Target, a KEOPS complex subunit from Ignisphaera aggregans: MIVRITVQISMSSREICDSVLESLEPDNVEVPKGIIIEMSCHQSIFIVDVKSEDTSVLTARNTIDDVLVHANLALKTLSSIDMR

Starting binder, a nanobody: DVQLVESGGGLVQPGGSLRLSCAASGRTSTLFDMGWFRQAPGKAREFVVAINRNGNTKDAVSLEGRFTISRDNAKNTVYLQINSLRPEDTAVYYCASRSVLSTQVEFDEDEVDYWGQGTLVTVSS

This is the structural model for those sequences.
């Protein structure tokens, strides 16, 4: 079964989107076999694509949720730098 | 906003070695994966090797490990070491990069965001 899930998140600027993207590390995510995660910025829109060929829809959804948790942490970290 | 410039191509004898360079300039902070493609006369452009920002690499299986990529992030430069050159390695070699952060190091031609101009490698006896 082939599953593709795409999530798009509007951010306040391209610079913020790029900073979030740069802070993420795909190698530190334990990715289930058969899943490919791709992340990018299109202007100020953060895009996550998860492709799955032989895994359940639930596994793909959980993978997306994990990526979004990491992206939110990156946003919070970037915000806290301005408060020094 | 990104430029990739290859160098190091030329004429070599079979069995020889050659080192290609690709220097990136411009907005380079989002060049997550970099790699090399090649196009032999009369053939489609094909994937050779890629490297991610952590140094993990993937090469085309058919090249039998003769092509080694390395990356100097401080200089925004990738290198291609080609060993045991064969006449069938004659091609234009293109540096390529993508601004997609992926768990897969290998990327398809359709995923390339920036191409270099190409550098010709000729292997003749």

The site is an acidic helical stretch of the target (Asp18 to Glu25), the following loop, and a strand including Ile36 to Met39. The binder's CDR1 and CDR2 meet the helix and loop, while CDR3 pairs backbone to backbone with the strand. Numbering is sequential along each chain, not by antibody convention. Every structure and outcome here is computed, not measured. Each variant is made from, and compared with, the best design so far, the incumbent.

If p.Phe32Asn, p.Ser99Leu and p.Glu111Tyr go into the binder, is the complex more or less stable?

Prediction: Much less stable, with no reliable pose. Phe32 in CDR1 rests against target Leu21 and Glu22, and the small, polar asparagine may fail to cover them. Any benefit from removing Glu111's negative charge near target Glu38 is hidden.

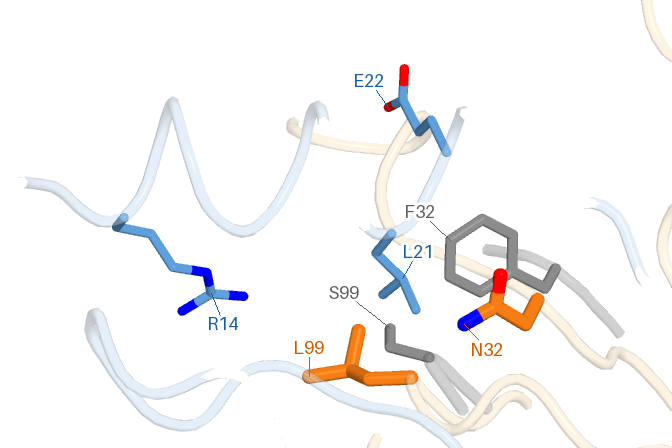
The edits p.Ser99Leu and p.Phe32Asn with target Arg14, Leu21 and Glu22, old side chains in gray, new in orange and target residues in blue. Only one of the repeated predictions is pictured each time, with dashes for its possible hydrogen bonds; the text goes by what most predictions agree on, which may be fewer bonds.

Do p.Arg98Leu, p.Ser99Gly and p.Val100Ile raise, lower or preserve binding?

Prediction: They lower it sharply, and placement becomes uncertain. Val100 leans on target Glu38, while the other two positions only graze the target. Losing a positive charge near that glutamate, or loosening CDR3 with glycine, could be responsible.

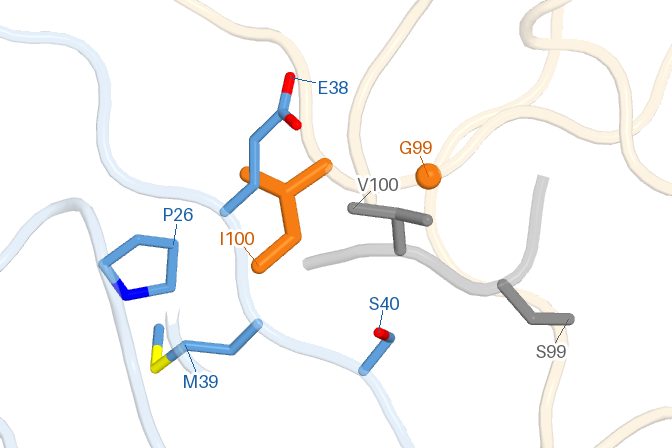
The edits p.Val100Ile and p.Ser99Gly, overlaid on the incumbent's pose, with target Glu38, Met39 and Ser40.

Do p.Asn54Arg, p.Asn56Asp and p.Gln104Arg hurt or help binding?

Prediction: They help, and this variant becomes the incumbent. Arg104 keeps the glutamine's contact with target Ile36 and adds a salt bridge to Glu38, which binder Arg98 and Ser102 now also engage. CDR2 gives up the asparagines' hydrogen bonds to target Glu25 and Asp27, and Arg53's to the helix backbone. Better pairing around Glu38 plausibly outweighs these losses, though no edit is tested alone.

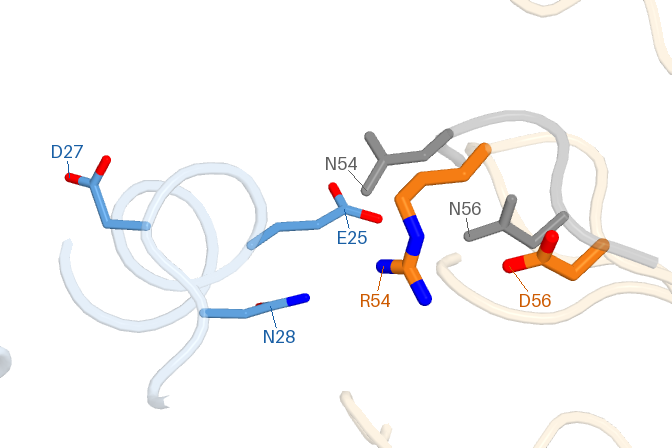
The edits p.Asn54Arg and p.Asn56Asp with target Glu25, Asp27 and Asn28.

Is the interaction likely to be reinforced by p.Arg54Ser, p.Arg98Val and p.Thr103Ile?

Prediction: No, it is likely badly undermined, and no trustworthy pose emerges. Valine cannot replace Arg98's salt bridge to target Glu38, and isoleucine lacks the hydroxyl that Thr103 offers the backbone of target Ile37.

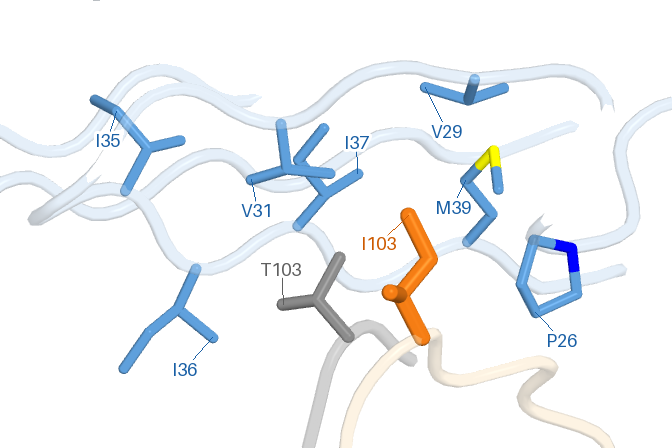
The edit p.Thr103Ile with target Val31, Ile35 and Ile37.

Does a variant with p.Asp33Asn, p.Leu101Ile and p.Ser102Arg bind more strongly?

Prediction: No, it appears far weaker and has no settled position. In the incumbent, Leu101 nestles among target Leu21, Leu24, Glu25 and Met39, and Ser102 hydrogen-bonds to Glu38. Arginine suits Glu38 in charge, but its bulk or isoleucine's different branching may disturb the fit.

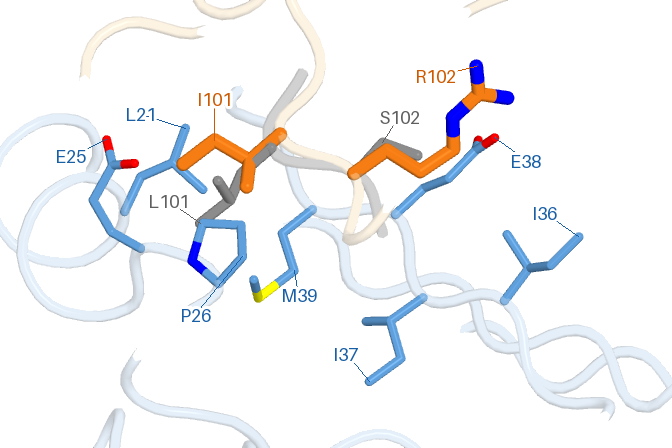
The edits p.Leu101Ile and p.Ser102Arg with target Leu21, Glu38 and Met39.

With p.Arg98Asn, p.Leu101Tyr and p.Arg104Met, is the complex more or less stable?

Prediction: Far less stable. Tyr101 keeps the backbone bond to target Met39 but exchanges the helix contacts for Pro26, suggesting it is too large for leucine's place. Met104 still touches target Ile36, but the salt bridges and hydrogen bond to Glu38 vanish.

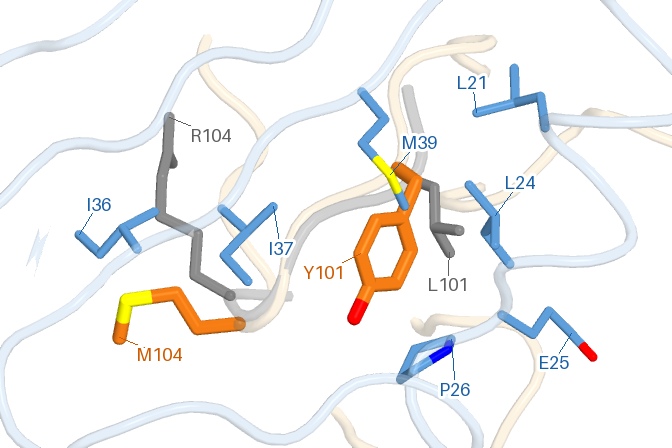
The edits p.Leu101Tyr and p.Arg104Met with target Leu21, Pro26, Ile36 and Met39.

What do p.Asp33Thr, p.Asn52Arg and p.Glu106Asp do to binding?

Prediction: They raise it, and the variant takes over as incumbent. None of these positions holds a steady target contact before or after, so direct contacts do not explain the gain. Elsewhere, binder Asp1 gains a salt bridge to target Arg14, and Arg54 settles against Glu25. A more positive binder may suit this acidic surface.

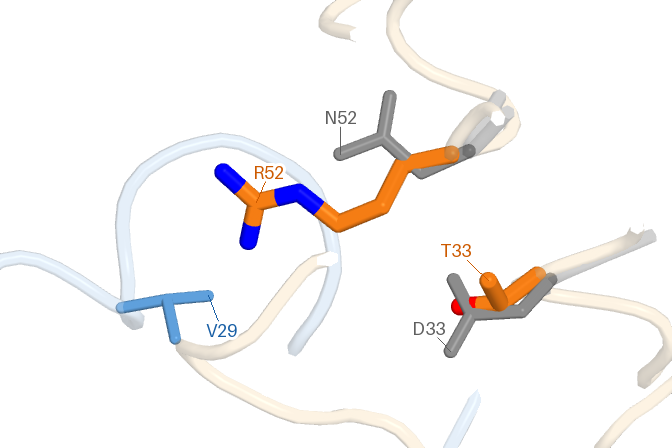
The edits p.Asn52Arg and p.Asp33Thr with target Val29.

Are p.Phe32Tyr, p.Arg53Ala and p.Thr103Asn a help or a hindrance to binding?

Prediction: A hindrance. Tyr32 retains target Leu21 but loses Glu22 and Glu25, and Ala53 forfeits the salt bridge to Glu25. Asn103 hydrogen-bonds to the backbone of target Ile35 and Ile37 but leaves Val31. A new salt bridge from binder Arg52 to target Asp27 apparently cannot compensate.

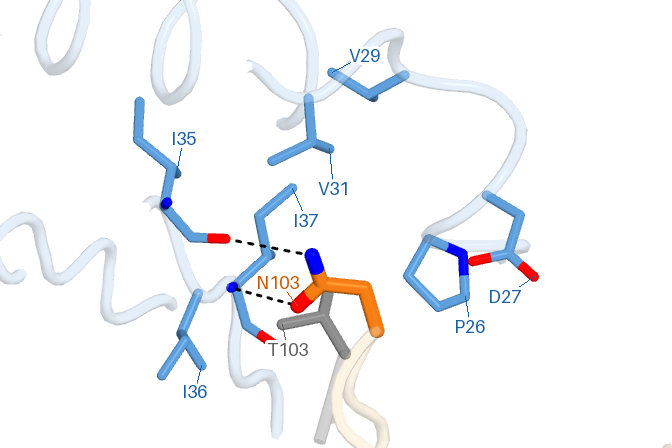
The edit p.Thr103Asn with target Val31, Ile35 and Ile37.

Are p.Phe32Lys, p.Val100Tyr and p.Thr103Tyr likely to reinforce the interaction?

Prediction: No, they likely undermine it severely, leaving the pose in doubt. Lysine removes Phe32's ring from the target helix, while the tyrosines put large rings where compact side chains meet target Glu38, Val31 and Ile37. Crowding is a possible cause.

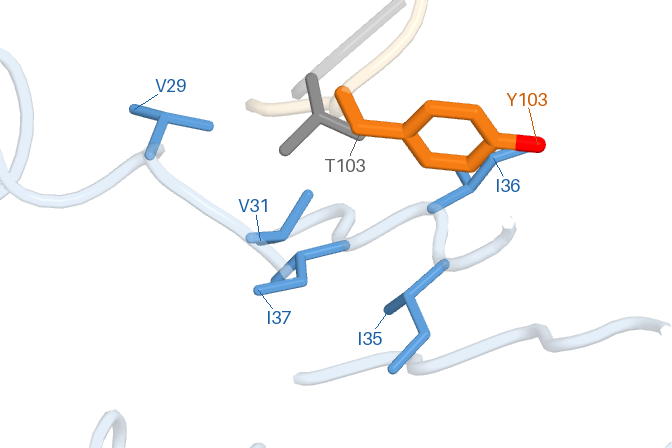
The edit p.Thr103Tyr, overlaid on the incumbent's pose, with target Val31, Ile35 and Ile37.

Is binding stronger with p.Arg27Gly, p.Arg54Val and p.Thr103Val?

Prediction: No, it appears weaker. Gly27 loses the arginine's salt bridge to target Asp18. Val54 still touches target Glu25 but drops the hydrogen bond to Pro26's backbone. Val103, threonine's shape without the hydroxyl, leaves target Val31 and Ile37 for Asn28, hinting that the hydroxyl helps hold CDR3 on the strand.

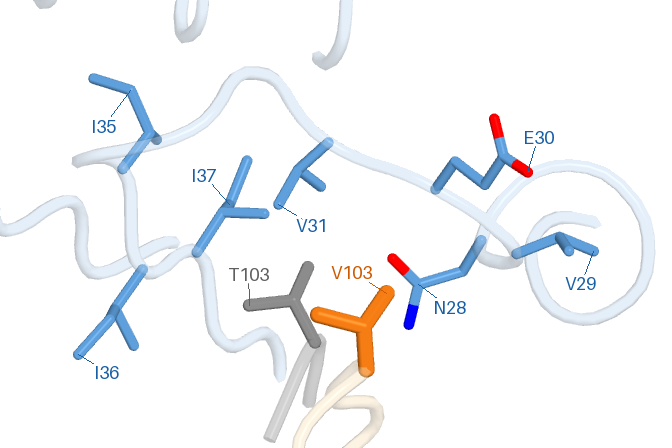
The edit p.Thr103Val with target Asn28, Val31 and Ile37.

If the binder takes p.Arg27Ser, p.Arg53Val and p.Leu101Ala, does the complex gain or lose stability?

Prediction: It loses stability. The salt bridges from positions 27 and 53 to target Asp18 and Glu25 go, although binder Arg54 takes up the latter. Ala101 keeps the backbone bond to target Met39 but seems too short to fill the hydrophobic patch.

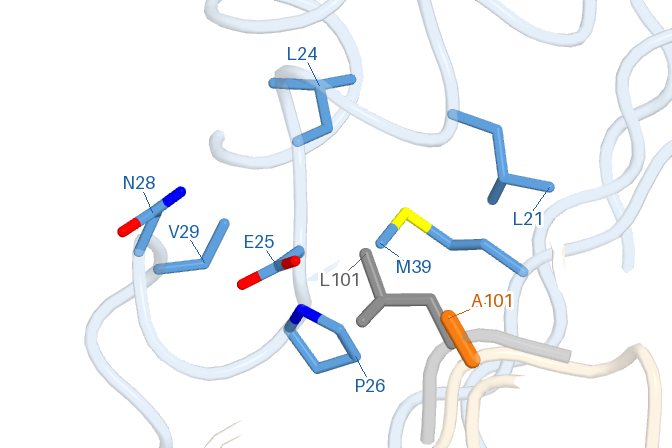
The edit p.Leu101Ala with target Leu21, Leu24, Glu25 and Met39.

Is binding raised, lowered or preserved by p.Val100Arg, p.Leu101Ile and p.Arg104Val?

Prediction: Greatly lowered. Arg100 forms a salt bridge to target Glu38 as Val104 gives one up, and Ile101 keeps most of leucine's contacts but misses target Leu24. Binder Ser29 also loses its hydrogen bond to target Glu22. These modest shifts do not fully explain so large a drop.

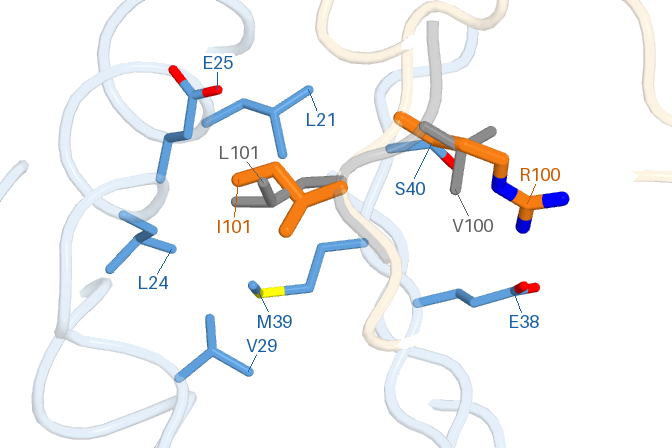
The edits p.Leu101Ile and p.Val100Arg with target Leu21, Leu24, Glu38 and Ser40.

Does binding benefit or suffer from p.Phe32Leu, p.Thr103Leu and p.Arg104Gln?

Prediction: It suffers heavily, with no convincing pose. The edits remove the ring on the target helix, the hydroxyl beside Ile37 and a charge partner for Glu38. The starting binder docks with Gln104, so that edit alone seems an unlikely explanation.

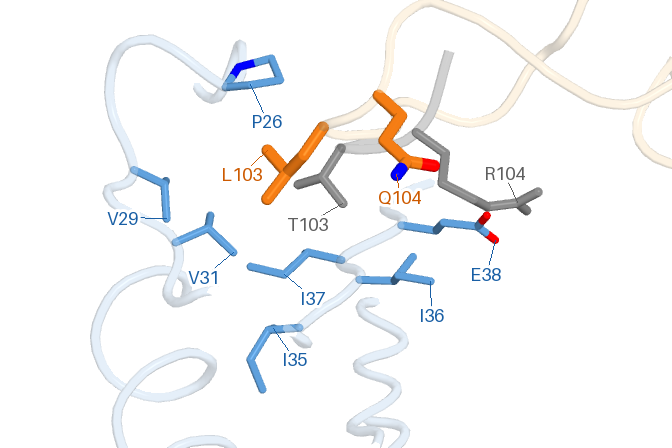
The edits p.Thr103Leu and p.Arg104Gln with target Val31, Ile36, Ile37 and Glu38.

Would p.Arg52Val, p.Ser99Thr and p.Ser102Leu reinforce the interaction?

Prediction: No, they likely weaken it greatly, and the binder cannot be placed reliably. Arg52 and Ser99 have little direct contact to lose. The clearest chemical cost is at 102, where leucine cannot replace serine's hydrogen bond to target Glu38.

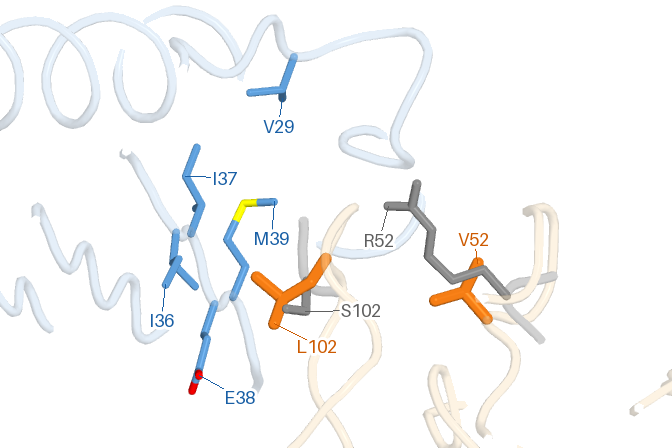
The edits p.Ser102Leu and p.Arg52Val with target Val29, Ile37 and Glu38.

Does the variant carrying p.Arg98Asn, p.Ser102Lys and p.Thr103Trp bind more tightly?

Prediction: No, it appears much weaker. Lys102 makes a salt bridge to target Glu38, but those from positions 98 and 104 disappear. Trp103 spreads over target Pro26, Val31, Ile37 and Met39 yet loses the hydrogen bonds to Ile37. Broader packing seems a poor trade for strand pairing.

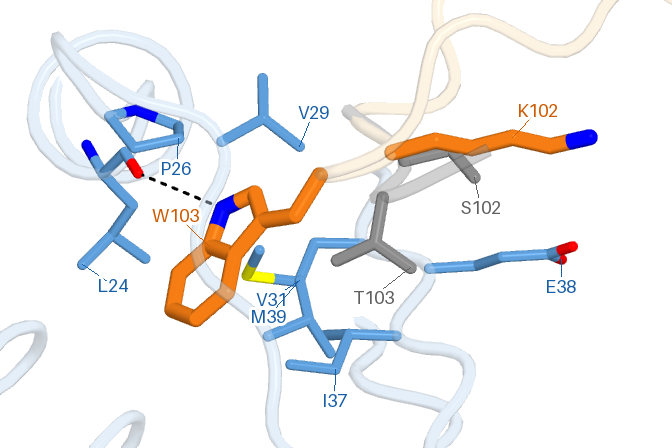
The edits p.Thr103Trp and p.Ser102Lys with target Pro26, Val31, Ile37 and Glu38.

Do p.Ser29Asp, p.Ser102Val and p.Thr103Asp make the complex more or less stable?

Prediction: Much less stable, and its geometry is unresolved. Asp29 puts a negative charge where serine hydrogen-bonds to target Glu22, and Val102 has no hydroxyl for Glu38. Asp103 brings charge to the hydrophobic surface of target Val31 and Ile37. Any of these could contribute.

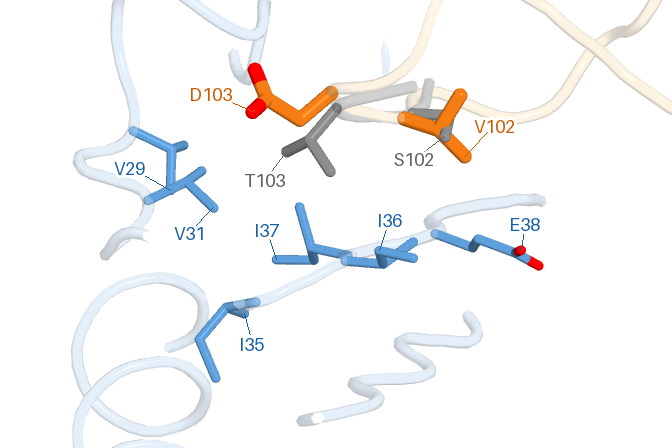
The edits p.Thr103Asp and p.Ser102Val with target Val31, Ile37 and Glu38.

Will p.Ser99Arg, p.Ser102Asp and p.Arg104Thr raise, lower or preserve binding?

Prediction: They lower it steeply, with no dependable pose. Asp102 would likely repel target Glu38 just as Thr104 removes a salt bridge to it. Arg99 may also crowd the spot where serine skims target Leu21 and Ser40.

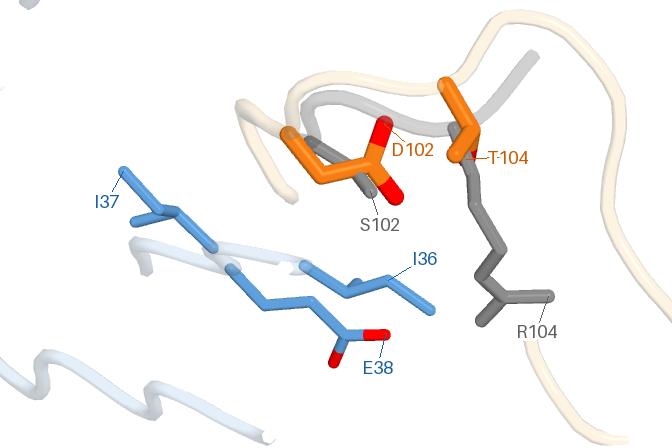
The edits p.Ser102Asp and p.Arg104Thr with target Ile36, Ile37 and Glu38.

The best design overall carries p.Asn54Arg, p.Asn56Asp and p.Gln104Arg, followed by p.Asp33Thr, p.Asn52Arg and p.Glu106Asp. It is predicted to bind far better than the start, with moderate confidence in the interface.

Final binder: DVQLVESGGGLVQPGGSLRLSCAASGRTSTLFTMGWFRQAPGKAREFVVAIRRRGDTKDAVSLEGRFTISRDNAKNTVYLQINSLRPEDTAVYYCASRSVLSTRVDFDEDEVDYWGQGTLVTVSS

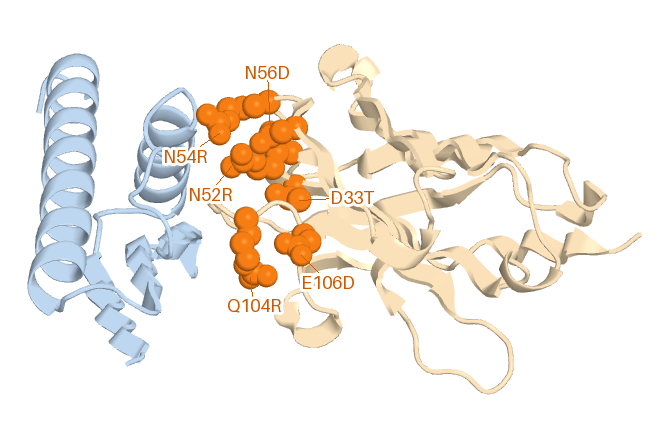
The whole final complex, target pale blue and binder pale orange, with side chains that differ from the start as orange spheres.

The predictions favor a CDR3 that pairs with the target strand through binder Leu101 and Thr103, though grouped edits make each preference an inference. Position 101 suits leucine, which reaches target Leu21, Leu24 and Met39. Position 103 suits threonine, small enough to fit and able both to hydrogen-bond to target Ile37 and to touch Val31. Around target Glu38, they favor arginines at 98 and 104, a small hydroxyl at 102 and a compact valine at 100.

Along the target helix, they favor phenylalanine at binder position 32, serine at 29 for Glu22, and arginines at 27 for Asp18 and at 53 and 54 for Glu25. They disfavor acids facing the target's glutamates, bulky replacements from 99 to 103, and added charges or packing that come at the expense of strand pairing or the existing salt bridges.